Q: What chemical problem does this site pose?

A: The target, the CRISPR type III-B/RAMP module-associated protein Cmr5 from Chloroflexota, presents a largely helical surface where aromatic rings lie among glutamines and charged side chains. A binder must cover the greasy parts without stranding polar groups. All structures and binding effects here are computed, not measured.

Q: The binder is a nanobody, numbered sequentially along its chain. The sequences are these.

Target: MTEQYTRQQTLQQRRAAHAWACVEQVPASIQKKYGSLVRGLPALVQSDGLGQTLAFLKAKAGGNADKEHMVAYNHIADWVSTELQADGDLLTWLLGRSTADYRRATAEALAYLNWLKRFAEAKGWQEEGQ

Starting binder: EVQLQESGGGLVQAGGSLRLSCAASGRTFSILAMGWFRQAPGKEREFVAEIFWNIPLSYYADSVKGRFTISRDNAKNTVYLQMNSLKPEDTAVYYCAAMLDDNIDDYYWGQGTQVTVSS

Backbone model:
Amino acid sequence: MTEQYTRQQTLQQRRAAHAWACVEQVPASIQKKYGSLVRGLPALVQSDGLGQTLAFLKAKAGGNADKEHMVAYNHIADWVSTELQADGDLLTWLLGRSTADYRRATAEALAYLNWLKRFAEAKGWQEEGQ
Amino acid sequence: EVQLQESGGGLVQAGGSLRLSCAASGRTFSILAMGWFRQAPGKEREFVAEIFWNIPLSYYADSVKGRFTISRDNAKNTVYLQMNSLKPEDTAVYYCAAMLDDNIDDYYWGQGTQVTVSS
């Protein structure tokens, strides 16, 4: 096999590229907290579901847009809303969606979160004791 | 389904350079990214660098950024790690790793190549 491969890998690469751009913009003051948070988010989505995870992030942010919880919320929401063409706040949008849309959003969020986690790990972002 | 063969390890003085190579064979059309991890005695395996196959994205552990450069030759299914300004702390077994598009949670691993940096 001598041909350069060309095929439908663009979604994983698009997820990775978007996640990297997001991680590169995380302010230094919250990088360790952000890293510790995103390392645990895939498991939380798997155990509690996407909606409860998003609600948790907003609640912990307490209206502070600079807190790592809100930064992570925005990273997830930006990717998932773009891919599903959701309008407005992702958590609110999900409340009106079919089970199929919710499952699709959850799968996309998990796939994206795995890239955020992987890049945070590569950068060594974690709090002590994490 | 993917086999990885590392080469280029060895002994070098601090401040010196080495170039590692890793050739992939088998299910190479499925490769999404390839990279390098390392494991020093008594420590856990740690990430060093990774490069994606089809987009211009490469990234590094902070401890090697600016000193190491990852590159690829897609025609040869080979990834390279150019290691400059080597320090005794870089002493480790270096493992090539490949990520395939159908299982991004697991890497395929090479057997490893020893890099020893003397002071």

Does Phe29Arg+Ile55Phe weaken or strengthen predicted binding?

A: Neither; it's steady, so the starting design remains the parent. In CDR1, arginine gives up Phe29's contact with target Tyr5. In CDR2, Phe55 keeps isoleucine's contact with target Gln13 and adds Ala17. The pose shifts, and binder Leu32 leaves target Gln12. Gains and losses may cancel.

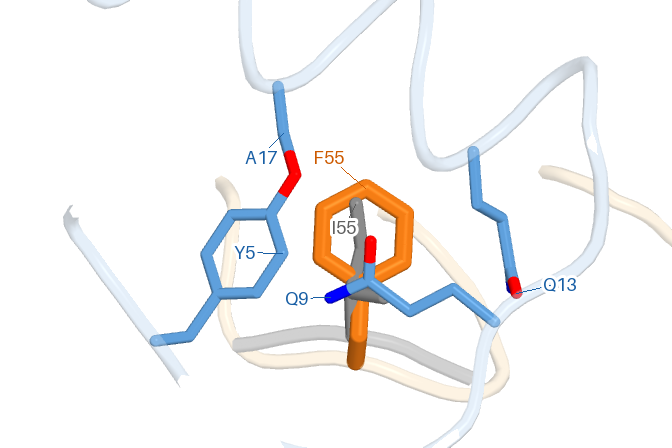
Ile55Phe near target Tyr5, Gln9, Gln13 and Ala17, with the old side chain gray, the new one orange and target residues blue. Throughout, dashed lines are the polar contacts of just the one model drawn; the text counts only contacts that most of the models share.

Q: In which direction does Tyr59Glu push predicted binding?

A: Upward, making this the new parent. The CDR2 tyrosine lies against target Trp20, Phe119 and Ala122, while glutamate touches only Ala122. Lost aromatic packing hardly explains a gain, but the binder repositions, so the smaller side chain may allow a better overall fit.

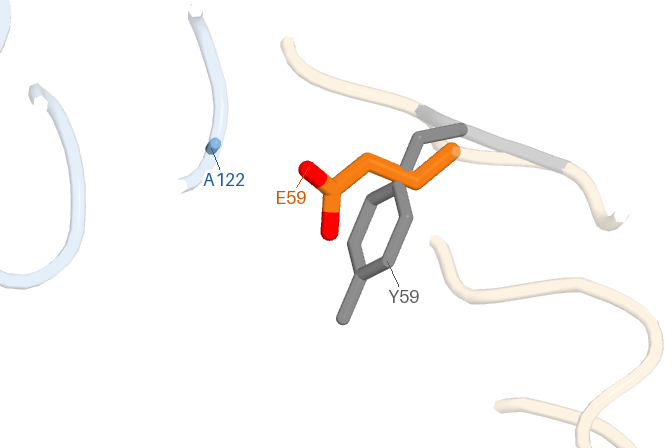
Tyr59Glu beside target Ala122, with the old binder laid onto the new pose.

Q: Tighter or looser binding after Trp53Phe+Leu57Val?

A: Looser, by prediction, with no reliable pose; the parent stays. In CDR2, Trp53 has no stable target contact, whereas Leu57 rests on target Trp20 and Phe119. Valine may be too short to reach those rings, though neither substitution is tested alone.

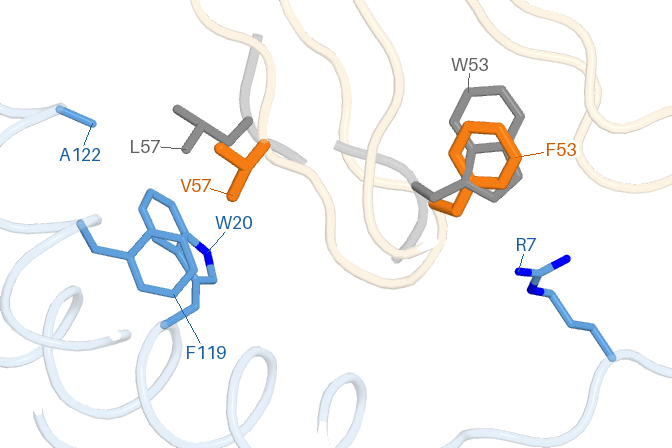
Leu57Val and Trp53Phe with target Arg7, Trp20, Phe119 and Ala122.

Q: Does Thr28Arg+Ile31Val strengthen binding?

A: No, predicted binding gets weaker, and both are dropped. Thr28 grazes target Arg7, while arginine finds no lasting partner. Ile31 hydrogen-bonds through its backbone to target Gln13, which valine only brushes. Binder Phe29 also loses target Thr10 and its backbone bond to Gln13, suggesting that this stretch of CDR1 is displaced.

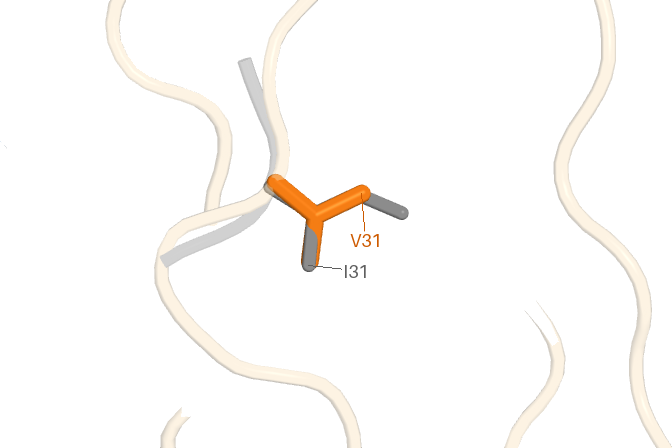
Ile31Val, with no target residue close enough to draw.

Q: Can you tell me whether Phe52Gly+Asn54Gln damages the interface?

A: Yes, predicted binding suffers badly, so the parent is kept. In CDR2, Phe52 covers target Trp115 and Phe119, and Asn54 meets Gln13; the variant has no trustworthy placement. Glycine removes a ring and adds flexibility, a plausible cause, but glutamine may contribute.

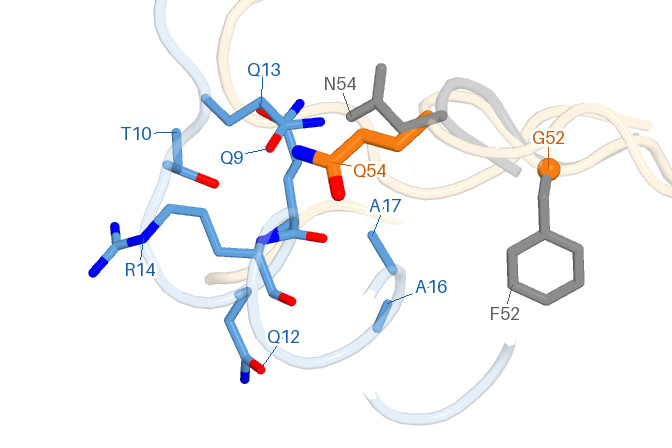
Asn54Gln and Phe52Gly laid onto the earlier pose, near target Gln9, Gln12, Gln13 and Ala16.

Q: Does Ser30Asn+Asp101Gln weaken or strengthen binding?

A: It weakens predicted binding sharply, and is discarded. Ser30 in CDR1 skims target Thr10 and Gln13, and Asp101 in CDR3 sits against Gln12. With both replaced, docking becomes uncertain. Longer side chains may fit poorly beside these polar residues.

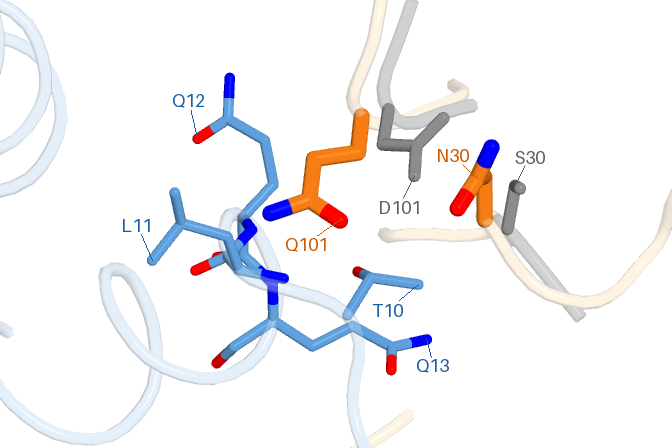
Asp101Gln and Ser30Asn laid onto the earlier pose, near target Thr10, Leu11, Gln12 and Gln13.

Q: In which direction does Asn54Tyr push predicted binding?

A: Nowhere; it stays put, as does the parent. Tyrosine leans on target Gln13 just as asparagine does. This CDR2 position apparently has room for a ring but gains little from this one.

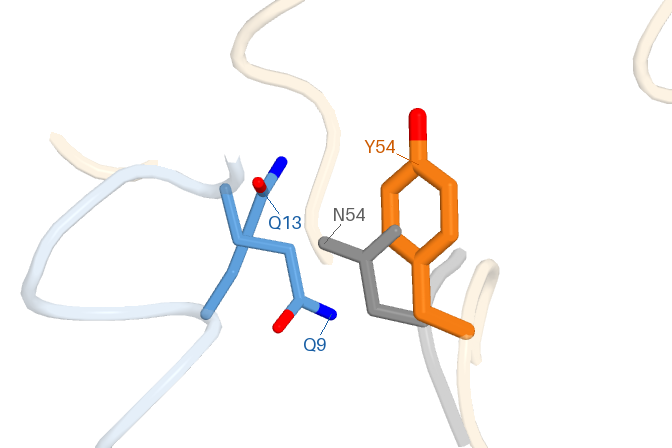
Asn54Tyr beside target Gln9 and Gln13.

Q: Tighter or looser binding after Thr28Ser?

A: Much looser, the prediction says, so threonine stays. It makes only glancing contact with target Arg7, yet serine leaves no dependable pose. The contacts don't explain this; threonine may help shape CDR1.

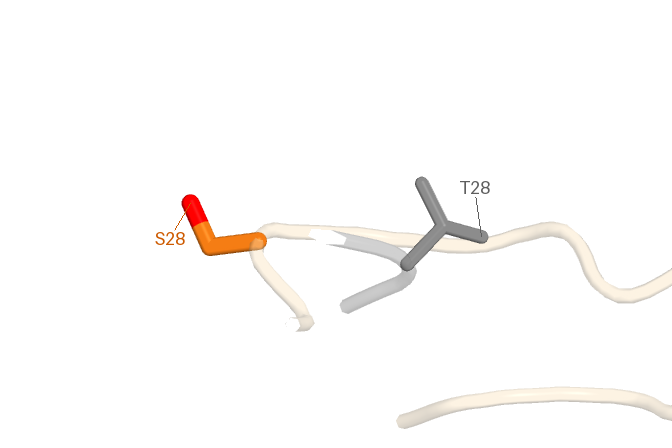
Thr28Ser laid onto the earlier pose, with no target residue close enough to draw.

Q: Does Asn54Ile strengthen binding?

A: Yes, it strengthens predicted binding and joins the parent. Target Gln13 remains the partner. Since tyrosine brings no gain here, shape may matter: compact, branched isoleucine could fit better against the hydrocarbon stem of that glutamine.

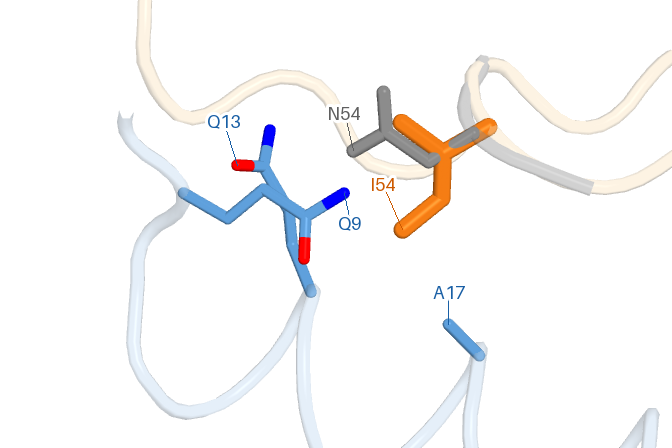
Asn54Ile beside target Gln9, Gln13 and Ala17.

Q: Does Trp53Val+Pro56Asp+Tyr107Arg damage the interface?

A: No, it is predicted to benefit binding, and all three carry forward. In CDR2, position 53 has no stable contact either way, and aspartate gives up Pro56's contact with target Trp20. In CDR3, Tyr107 has no steady partner, but arginine forms a salt bridge with target Glu121 and lies against Arg118 despite their like charges.

The pose moves too. Binder Phe47 and Phe52 gain target Ala122, Phe29 leaves Thr10 and switches its backbone bond from Gln13 to Gln9, and Ile31 loses its bond to Gln13. The salt bridge may help, but its share cannot be isolated.

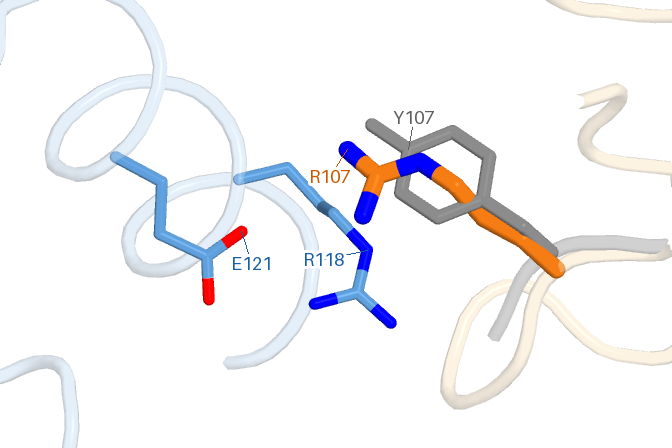
Tyr107Arg with target Arg118 and Glu121, the old binder laid onto the new pose.

Q: Does Asp101Tyr+Ile104Arg+Asp105Asn weaken or strengthen binding?

A: It greatly weakens predicted binding, leaving no credible pose, and the parent stands. In CDR3, Asp101 makes backbone hydrogen bonds to target Gln8 and Gln12, Ile104 covers Asn114 and Trp115, and both Ile104 and Asp105 bond to Arg118 through their backbones. Removing two acids and adding a positive charge near that arginine probably disrupts the loop's fit.

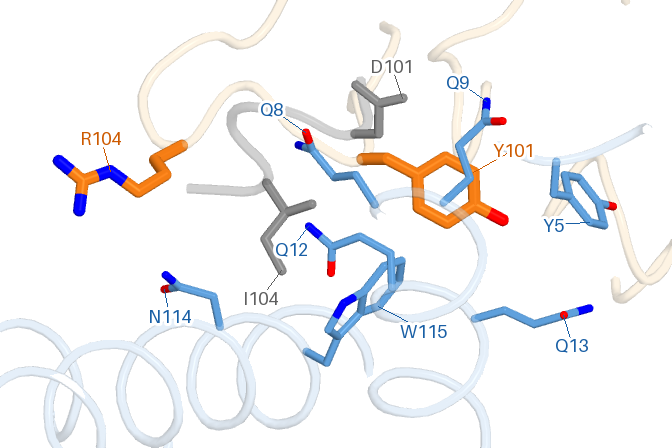
Asp101Tyr and Ile104Arg laid onto the earlier pose, near target Gln8, Gln12, Asn114 and Trp115.

Q: In which direction does Ala33Gly+Asn103Asp push predicted binding?

A: Upward, and this becomes the parent. Neither position 33 in CDR1 nor 103 in CDR3 holds a target contact, before or after. Any explanation is indirect, perhaps loop geometry or extra negative charge toward the target's basic residues.

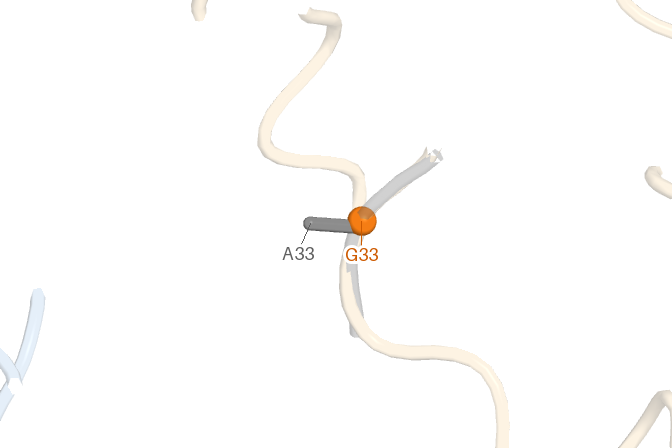
Ala33Gly, with no target residue close enough to draw.

Q: Tighter or looser binding after Phe29Trp+Leu32Glu?

A: Far looser in the prediction, so neither is kept. In CDR1, tryptophan loses Phe29's contacts with target Thr6 and Gln9. Leu32 lies on target Gln12 and Trp115; glutamate still touches Trp115, hydrogen-bonds to Gln12 and pairs with Arg118. Among other rearrangements, binder Met99 leaves Trp115 and Asp101 loses its hydrogen bond to Gln9. The new salt bridge apparently cannot repay the disruption.

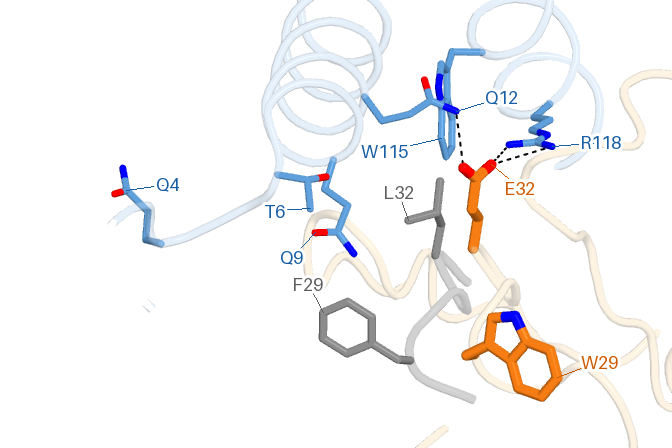
Leu32Glu and Phe29Trp with target Thr6, Gln9, Gln12, Trp115 and Arg118.

Q: Does Phe29Asp strengthen binding?

A: No, predicted binding stays about the same, and the parent keeps phenylalanine. Aspartate sheds the packing against target Thr6 and Gln9 but retains the backbone hydrogen bond to Gln9. In this pose, the backbone may matter more than the ring.

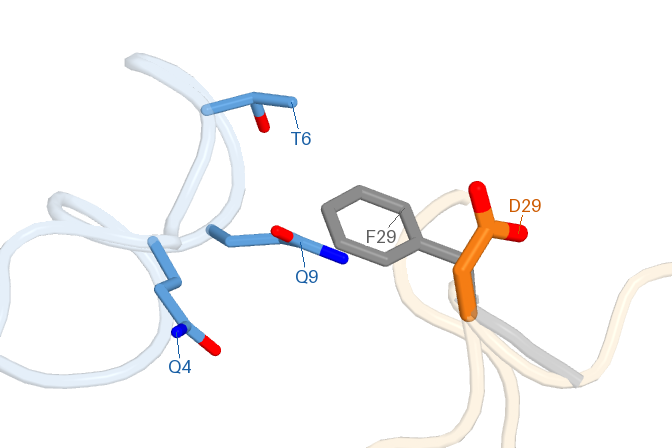
Phe29Asp near target Gln4, Thr6 and Gln9.

Q: Can you say whether Leu32Phe+Ile104Val damages the interface?

A: Yes, binding is expected to suffer heavily, so both are dropped. Phe32 keeps leucine's partners and adds target Gln9, while Val104 retains isoleucine's contacts with Asn114, Trp115 and Arg118. However, binder Phe29 and Asp101 both lose their hydrogen bonds to Gln9. The larger ring may crowd that glutamine, though valine could share the blame.

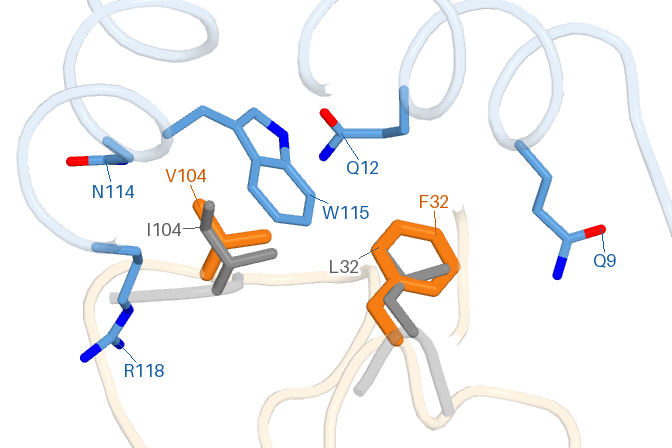
Ile104Val and Leu32Phe with target Gln9, Gln12, Asn114, Trp115 and Arg118.

Q: Which design is best overall?

A: The current parent, carrying Ala33Gly+Trp53Val+Asn54Ile+Pro56Asp+Tyr59Glu+Asn103Asp+Tyr107Arg. It is predicted to bind far better than the starting design, with a confidently modelled interface.

Final binder: EVQLQESGGGLVQAGGSLRLSCAASGRTFSILGMGWFRQAPGKEREFVAEIFVIIDLSEYADSVKGRFTISRDNAKNTVYLQMNSLKPEDTAVYYCAAMLDDDIDDRYWGQGTQVTVSS

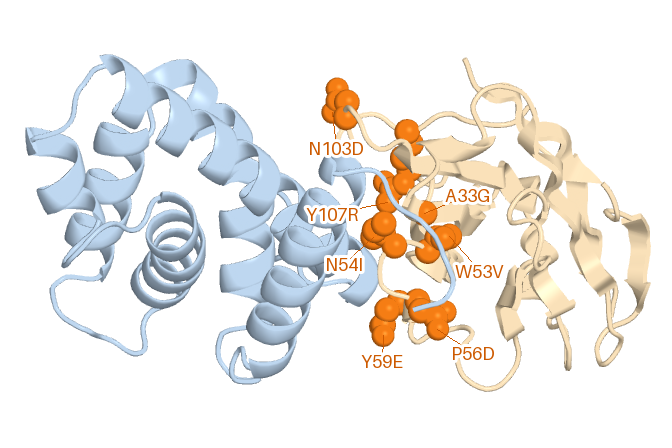
The whole final complex, target pale blue and binder pale orange, with side chains that differ from the start as orange spheres.

Q: What does this target want from a binder?

A: The predictions favor nonpolar cover for its aromatic residues: binder Leu32, Met99 and Ile104 on Trp115, Phe52 on Phe119, and Leu57 on Trp20. They prefer isoleucine at binder position 54, against target Gln13, and glutamate over tyrosine at 59.

Around that core, they favor backbone hydrogen bonds from binder positions 29 and 101 to the target's glutamines. In the best design, charges also pair up: binder Asp105 with target Lys117 and Arg118, Arg107 with Glu121, and framework Arg72 with Glu3.

They argue for keeping binder Thr28 and against combinations that shrink residues 52 or 57, replace Leu32 with a charge or ring, or strip CDR3 of its acids. Those combinations leave individual blame uncertain, but an added contact seems a poor trade for the hydrogen bonds to target Gln9.